# Fitting a helical minibinder to the sheet of an SgcJ/EcaC family oxidoreductase

An exposed β-sheet poses a mixed chemical problem. Its hydrophobic side chains favor being covered, while the charged and polar groups between them give up water readily only when offered another partner. The site on this SgcJ/EcaC family oxidoreductase from Saccharothrix was such a surface.

Target sequence: MTSTTTPETGRARNEEVRVREVLDGIVRAWAGKDADAFADAYTKNARMILSDNRFLRGREVIRDAVTEQFATAQRGTTLVQDVVDLRFLQPGVALVITEGGDLSPDDAESAAGSVRATWVLANGLDGWRIAAYQNTPIPDETRPGG

Starting minibinder, 81 residues: GISWDDFLDFLDELIEEAFEELIDEDDDDDDEDDELDALLFIAQAVNKALNYYEENPNLDDDEIQEEVQEIFEELMEEMRS

A model of the two together, with the target as the first chain:
């Protein structure tokens, strides 16, 4: 295990901020029902696996799915993303683990329907974007506090 | 059962090993689709491992680590085939 607190790594701290800004941007795009901003956070060939066998390949497929989601939802939902772990696998590749998910207002007081997600982000010429994403439901009976 | 911090340390080691085996080569083919597939498999393995940890609060450290290692090995085999 190498030290993560080496001096002279101010650029590494800046990249962590940029990675977190991508996740914050996803939350804002979801709240604003902005499918273009949501999809643009992903790389062109991004792979996204959702619960129940949905496998979305590519930014444009993601854009279409989110556009349809926003058009058919009658109520807004809140996207919650608590970062549990963030690490760099190499300078331009980050892995992030979050807990949360798409919560309706009626579910906001409980963790029912929460997911755990793993994100892989890549830093390209245009900055950090999400290259891979997968989530899975968190079982209800194992949640502490309620 | 294993503490969250110890579990994350173990998981981090497996992630680094998987990344080095699946992605960390001088891949002169420059096939970004293969690299994206490898990143997706790593994300799948991590997610399965985390769910296993949450679903099995009463298992001993060895039991959890053994199953999590098998999750990663199975995904690595699928990546190679």
């Amino acid at each position: 295990m190498t030290s993560t607190t080496t001096p002279e790594t101010g650029r590494a701290r800046n990249e962590e901020v940029r990675v977190r800004e991508v996740l914050d941007g996803i939350v804002r795009a979801w709240a604003g029902k902005d499918a273009d901003a949501f999809a643009d956070a992903y790389t062109k060939n991004a792979r996204m696996i959702l619960s129940d066998n949905r496998f979305l390949r590519g930014r444009e497929v993601i854009r279409d799915a989110v556009t349809e989601q926003f058009a058919t939802a009658q109520r807004g939902t809140t996207l919650v993303q608590d970062v549990v772990d963030l690490r760099f696998l190499q300078p331009g590749v980050a892995l992030v683990i979050t807990e949360g998910g798409d919560l309706s207002p009626d579910d906001a007081e409980s963790a029912a329907g929460s997911v755990r997600a793993t994100w892989v982000l890549a830093n390209g010429l245009d900055g950090w974007r999400i290259a891979a994403y997968q989530n899975t439901p968190i079982p209800d009976e194992t949640r502490p506090g309620g | 059962g294993i503490s969250w911090d110890d579990f994350l340390d173990f998981l981090d080691e497996l992630i680094e090993e998987a990344f080095e085996e699946l992605i960390d080569e001088d891949d002169d083919d420059d096939d970004e689709d293969d690299e994206l597939d490898a990143l997706l498999f790593i994300a799948q393995a991590v997610n399965k491992a985390l769910n296993y940890y949450e679903e099995n609060p009463n298992l001993d450290d060895d039991e959890i680590q053994e199953e999590v290692q098998e999750i990663f090995e199975e995904l690595m085999e699928e990546m190679r085939s």

All structures and binding outcomes described here were computed, and none was measured. The starting design had no reliably predicted position on the target. Each step made changes to the parent sequence, meaning the best design so far, and was compared with it.

## Step 1: E35Y + E54D

E35Y + E54D gave a better predicted binder. The design now settled on the sheet, where D54 on its second helix formed a salt bridge with target R116 and rested against target P139. Binder Y35 only grazed target Q90 and V93. The shorter acid may have placed its charge well, although neither change was tested alone. Both entered the parent sequence.

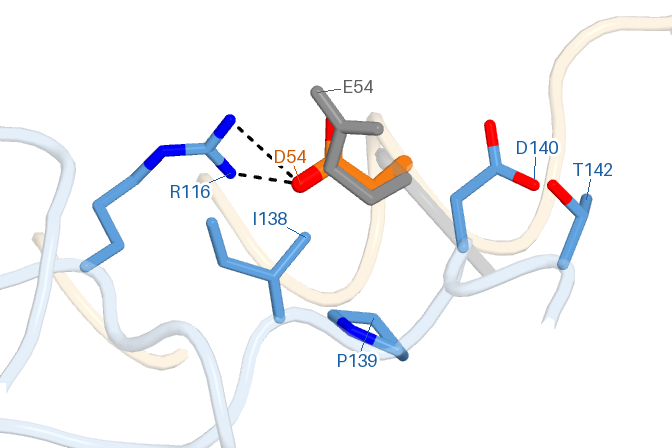
E54D near target R116, P139 and T142, with the old side chain in gray, the new one in orange and target residues in blue. These views use one predicted model apiece and draw its polar contacts as dashes; only those that persist from model to model count as bonds in the text.

## Step 2: L8H + E16L + A43P

L8H + E16L + A43P scored below the parent sequence and was dropped. Binder L8 had lain against target D85 and binder A43 against target T118, while E16 had lacked a consistent partner. The variant could not be placed with confidence. Proline lacks a backbone amide hydrogen and may have disrupted the second helix where it met the sheet.

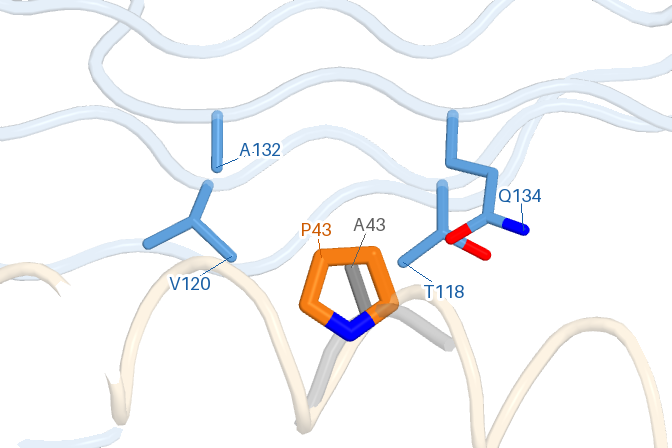
A43P beside target T118, V120, A132 and Q134.

## Step 3: I15V + V46T + L50Y

With I15V + V46T + L50Y, the modelled interaction stayed about the same. Binder V15 kept target L89 but lost L95, and binder T46 kept target T118 but lost I97. Binder Y50 covered target I97 and R116, as leucine had. These positions appeared tolerant, though opposing effects could have cancelled. The parent sequence was retained.

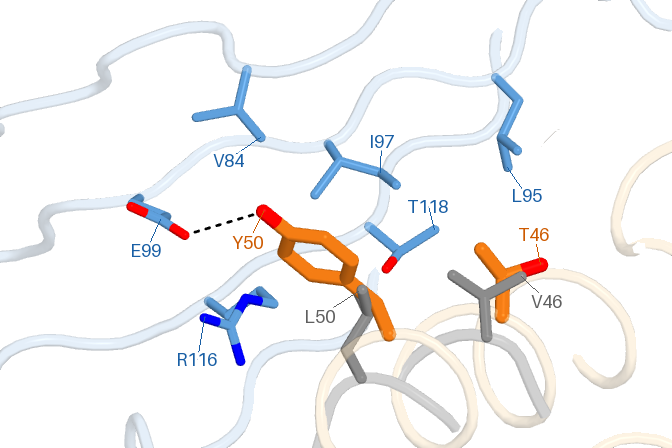
L50Y and V46T with target I97, R116 and T118.

## Step 4: E16L + F19Y

E16L + F19Y strengthened the modelled interaction, and both changes were kept. On the binder's first helix, L16 reached target L89, where glutamate had made no lasting contact. Binder Y19 preserved the ring's packing against target L89, Q90 and V93 and added a hydrogen bond to Q90. The added nonpolar surface, the new hydroxyl or both could have helped.

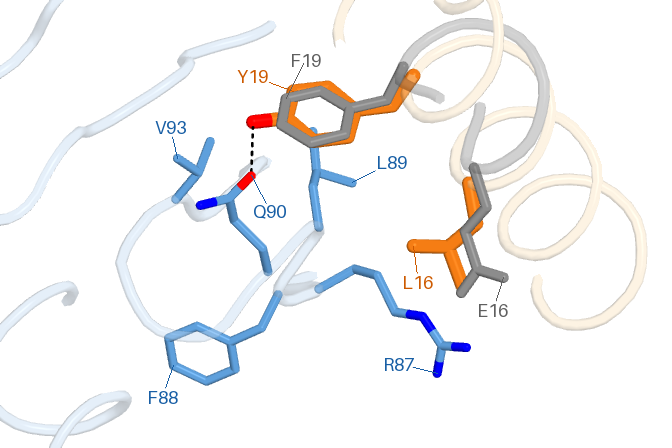
F19Y and E16L with target L89, Q90 and V93.

## Step 5: L11I + A43Y

L11I + A43Y made a far poorer predicted binder and was discarded. Binder L11 had only brushed target I97, whereas binder A43 had sat against target T118. No dependable complex emerged after the changes. A tyrosine probably needed more room than this close approach of helix and sheet allowed, although L11I may have contributed.

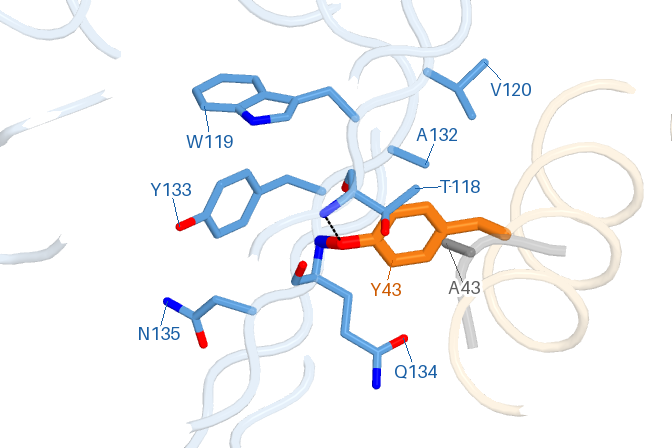
A43Y among target T118, V120, A132 and Q134.

## Step 6: Y19M + N51F

Y19M + N51F scored far below the parent sequence and was rejected. Binder Y19 had engaged target L89, Q90 and V93, while binder N51 had hydrogen-bonded to target R116 and touched P139. The variant had no well-defined placement. Methionine could not reproduce tyrosine's ring and hydroxyl, nor phenylalanine the polar amide, so either loss might have mattered.

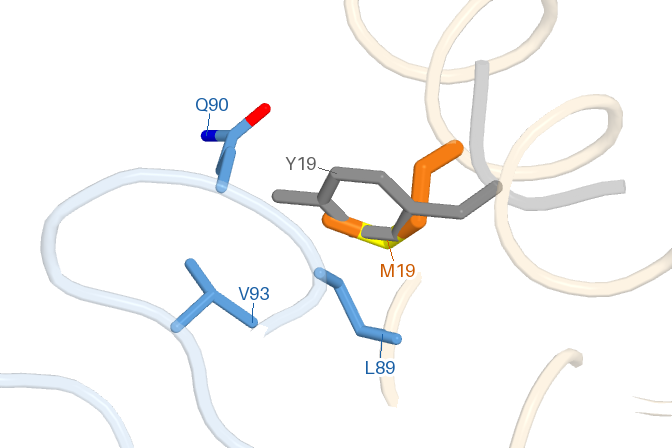
Y19M next to target L89, Q90 and V93.

## Step 7: D12G + L40S

D12G + L40S produced a better predicted binder, which became the parent sequence. Binder D12 had contacted target R87 but also lain near the negative charge of target D85. Glycine scarcely reached R87 and presumably relieved that repulsion. Binder S40 kept leucine's contact with target R47 while giving up I49. Nearby, binder D37 gained a salt bridge to target R57, perhaps helped by the smaller neighbor, and binder E32 stopped packing against target N45.

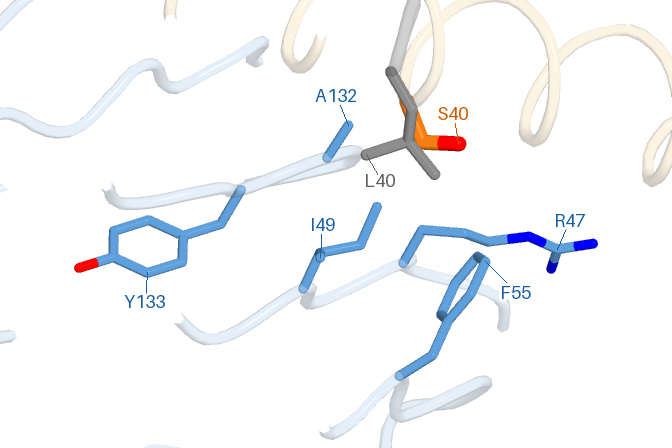
L40S near target R47, I49 and F55.

## Step 8: E32P + N47A + D54E

The modelled interaction became much weaker with E32P + N47A + D54E, and none was kept. Binder E32 had hydrogen-bonded to target N45, binder N47 to target T118 and the Q134 backbone, and binder D54 had paired with target R116. The variant lacked a credible docking arrangement. Polar contacts along the whole second helix were altered together, so the cause could not be isolated.

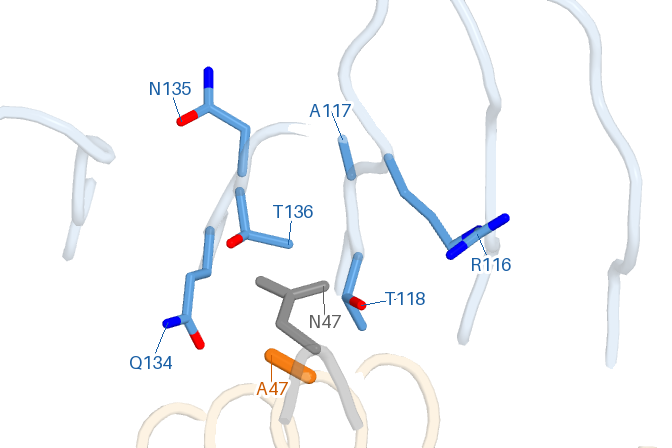
N47A with target T118, Q134 and T136.

## Step 9: L8W + L36Q + L39Y

L8W + L36Q + L39Y was a much poorer predicted binder and was set aside. Binder W8 added a hydrogen bond to target D85 and packing against R87 and I97. Binder Q36 exchanged target N45 for a hydrogen bond to the A131 backbone, and binder Y39 spread beyond target V120 to V93, A122 and A131. However, binder D37 lost its salt bridge to target R57, and binder V46 lost target I97. The added bulk may have made local contacts at the expense of overall fit.

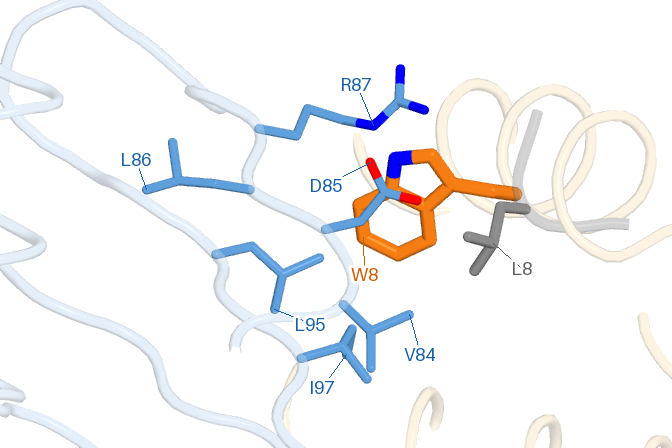
L8W beside target D85, R87 and I97.

## Step 10: L8I + L16Y + E32L

L8I + L16Y + E32L scored below the parent sequence, which stayed in place. Binder I8 still met target D85, but the backbone hydrogen bond to target R87 disappeared. Binder L32 could not hydrogen-bond to target N45 as glutamate had. These polar losses may have outweighed the reach of binder Y16, which touched target R87 as well as L89.

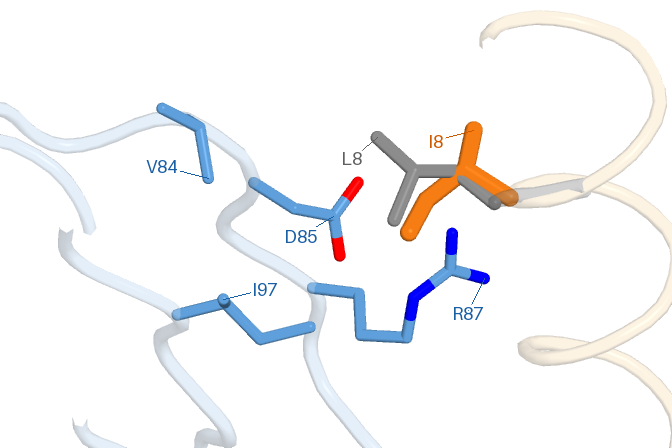
L8I with target V84, D85, R87 and I97.

## Step 11: Y19M + N51Y

Y19M + N51Y greatly weakened the modelled interaction and was not carried forward. The binder adopted a different pose. Its M19 touched only target Q90, without tyrosine's hydrogen bond, and its Y51 skimmed target Q134, whereas asparagine had hydrogen-bonded to target T136. As in step 6, the two positions changed together, leaving their separate importance unresolved.

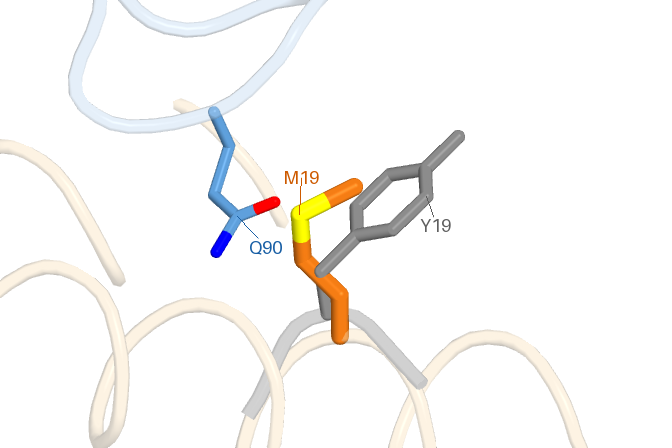
Y19M near target Q90, with the old binder laid onto the new pose.

## Step 12: L16P + Y19L

L16P + Y19L yielded a poorer predicted binder and was dropped. The binder again sat differently. Its residue 16 moved from target L89 to Q90, and its L19 held no persistent contact where tyrosine had covered target L89, Q90 and V93. This fit a preference for an aromatic ring at 19, though proline could also have distorted the first helix.

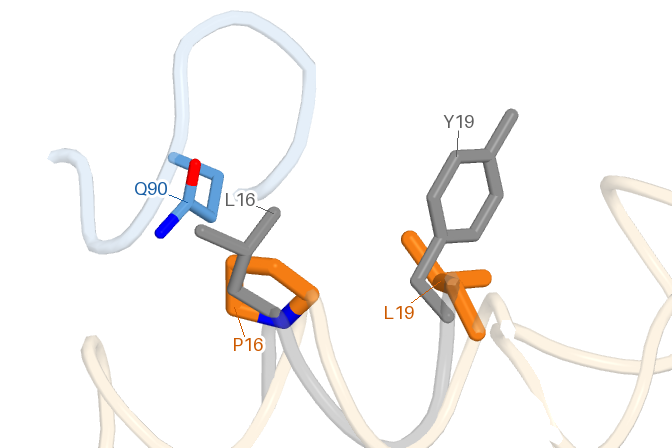
Y19L and L16P near target Q90, with the old binder superimposed on the new pose.

## Step 13: L8F + L39I

With L8F + L39I, the modelled interaction got weaker, so the parent sequence stood. Binder F8 retained leucine's contacts and added target V84 and I97. Binder I39 added target A131 and A132 to V120, and binder E32 regained packing against target N45. The contacts did not explain the decline, and showed that touching more residues need not improve a prediction.

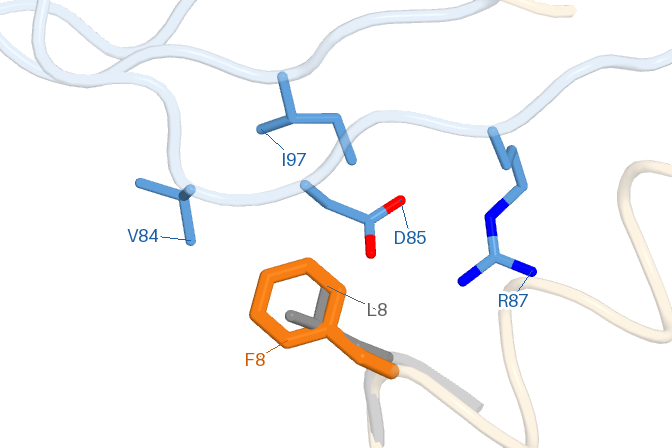
L8F among target V84, D85, R87 and I97.

## Step 14: L8A + L36V + D54N

L8A + L36V + D54N scored far below the parent sequence and was rejected. Binder A8 kept the backbone hydrogen bond to target R87 but no longer reached D85. Binder V36 held target R47 but lost N45, and its β-branching is generally unfavorable in helices. Neutral binder N54 merely grazed target R116 and I138, making the missing salt bridge another plausible contributor.

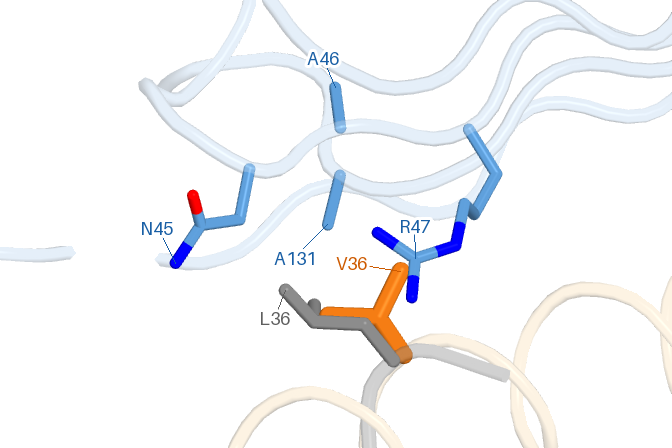
L36V beside target N45, R47 and A131.

## Step 15: L36A + E55R + P57R

L36A + E55R + P57R scored above the parent sequence and replaced it. Binder A36 met target N45 and R47 as leucine had, using a smaller side chain well suited to a helix. Binder R55 touched target P139 less than glutamate had, the binder's new loop arginine just reached target T142, and binder Q44 lost target Q134. These contacts offered no clear explanation; helix stability or the acidic binder's reduced negative charge might have played a part.

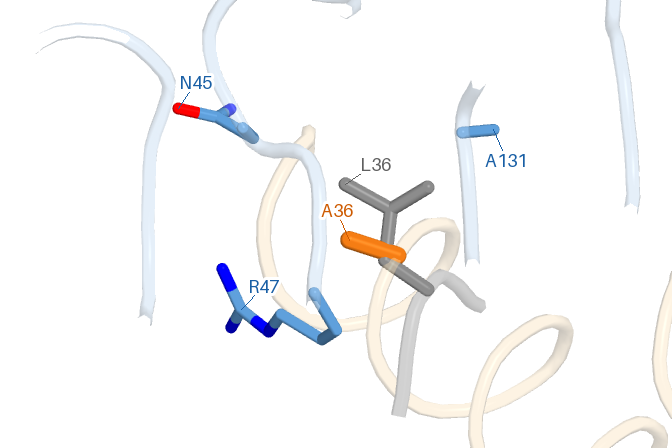
L36A with target N45, R47 and A131.

## Step 16: S40K + L50I + D54S

S40K + L50I + D54S gave a far poorer predicted binder and was discarded. Binder K40 extended to target I49 and F55 but put a positive charge beside target R47, and binder D37 lost its bridge to target R57. Binder I50 kept leucine's partners, while binder S54 replaced the salt bridge to target R116 with a hydrogen bond. New hydrogen bonds from binder N47 and N51 to that arginine apparently did not compensate for the lost charge pairing.

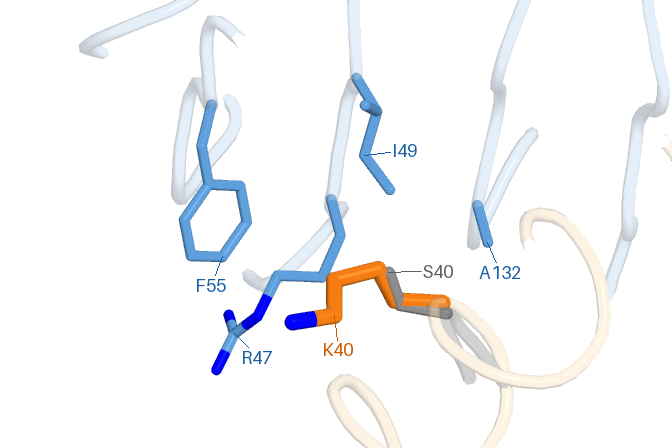
S40K next to target R47, I49 and F55.

## Step 17: W4L + Q44L

W4L + Q44L scored about level with the parent sequence and was not adopted. Binder L4 lost tryptophan's contact with target R116. Binder residue 44 switched from target I49 to Q134, which also gained a hydrogen bond from binder N47. Neither original side chain seemed essential, unless gains masked losses.

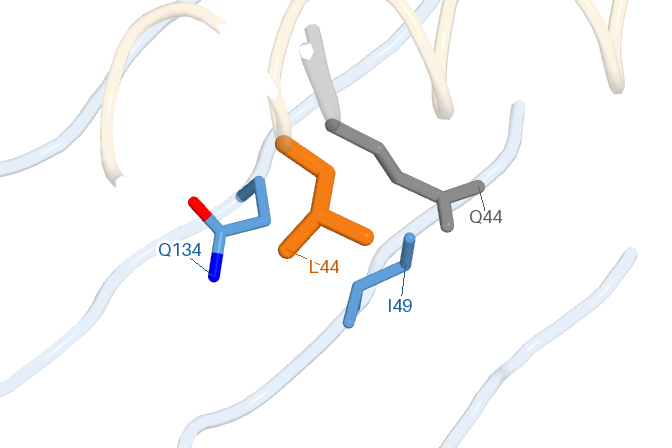
Q44L with target I49 and Q134.

## Step 18: A36H + L39S

A36H + L39S made the modelled interaction much weaker and was not kept. Binder A36 had fitted against target N45 and R47, and binder L39 had covered target V120. The variant could not be positioned reliably. Serine probably left that valine without a hydrophobic partner, and histidine may have fitted poorly beside the arginine.

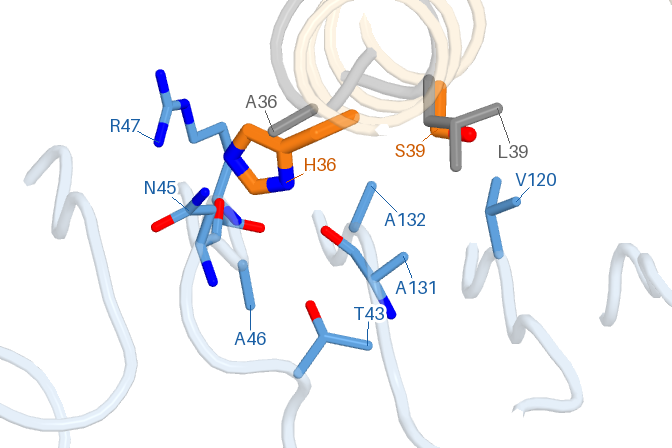
A36H and L39S near target N45, R47 and V120, with the variant laid onto the earlier design's pose.

## The resulting design and what the predictions favored

The best design came from step 15 and carried D12G + E16L + F19Y + E35Y + L36A + L40S + E54D + E55R + P57R. It was a far better predicted binder than the start, with a confidently modelled interface.

Final sequence: GISWDDFLDFLGELILEAYEELIDEDDDDDDEDDYADALSFIAQAVNKALNYYDRNRNLDDDEIQEEVQEIFEELMEEMRS

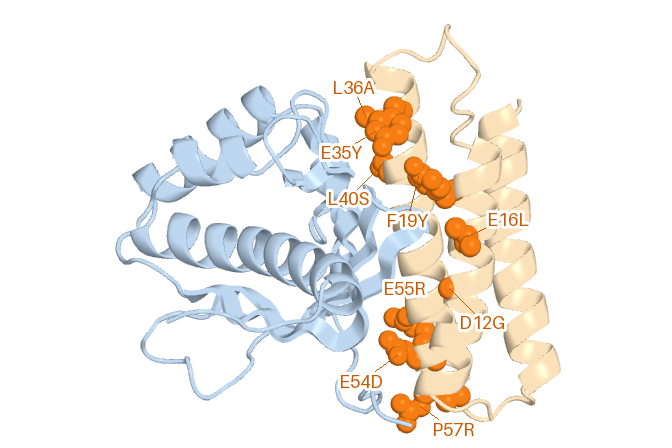
The final complex, with the target pale blue, the binder pale orange and side chains that differ from the start as orange spheres.

On the binder's first helix, the predictions favored nonpolar residues at 15 and 16 over target L89, with tyrosine at 19 supplying both ring packing and a hydrogen bond to target Q90. Binder L8 lay against target D85, and every variant replacing it scored lower.

On the second helix, they favored acids facing arginines: binder D33 and D37 with target R47, D37 also with target R57, and binder D54 with target R116. Between these, binder L39, V46 and L50 covered target V120, T118 and I97, respectively. Small residues at binder positions 36, 40 and 43 suited close packing, while binder E32 and N47 offered polar partners to target N45 and the region around Q134.

Because changes always came in groups, individual preferences remained inferences. Taken together, the predictions argued against proline in the contacting helices, bulk at binder position 43, lysine at 40, aromatic rings at 51, and replacing the binder's L8, Y19, L39 or D54.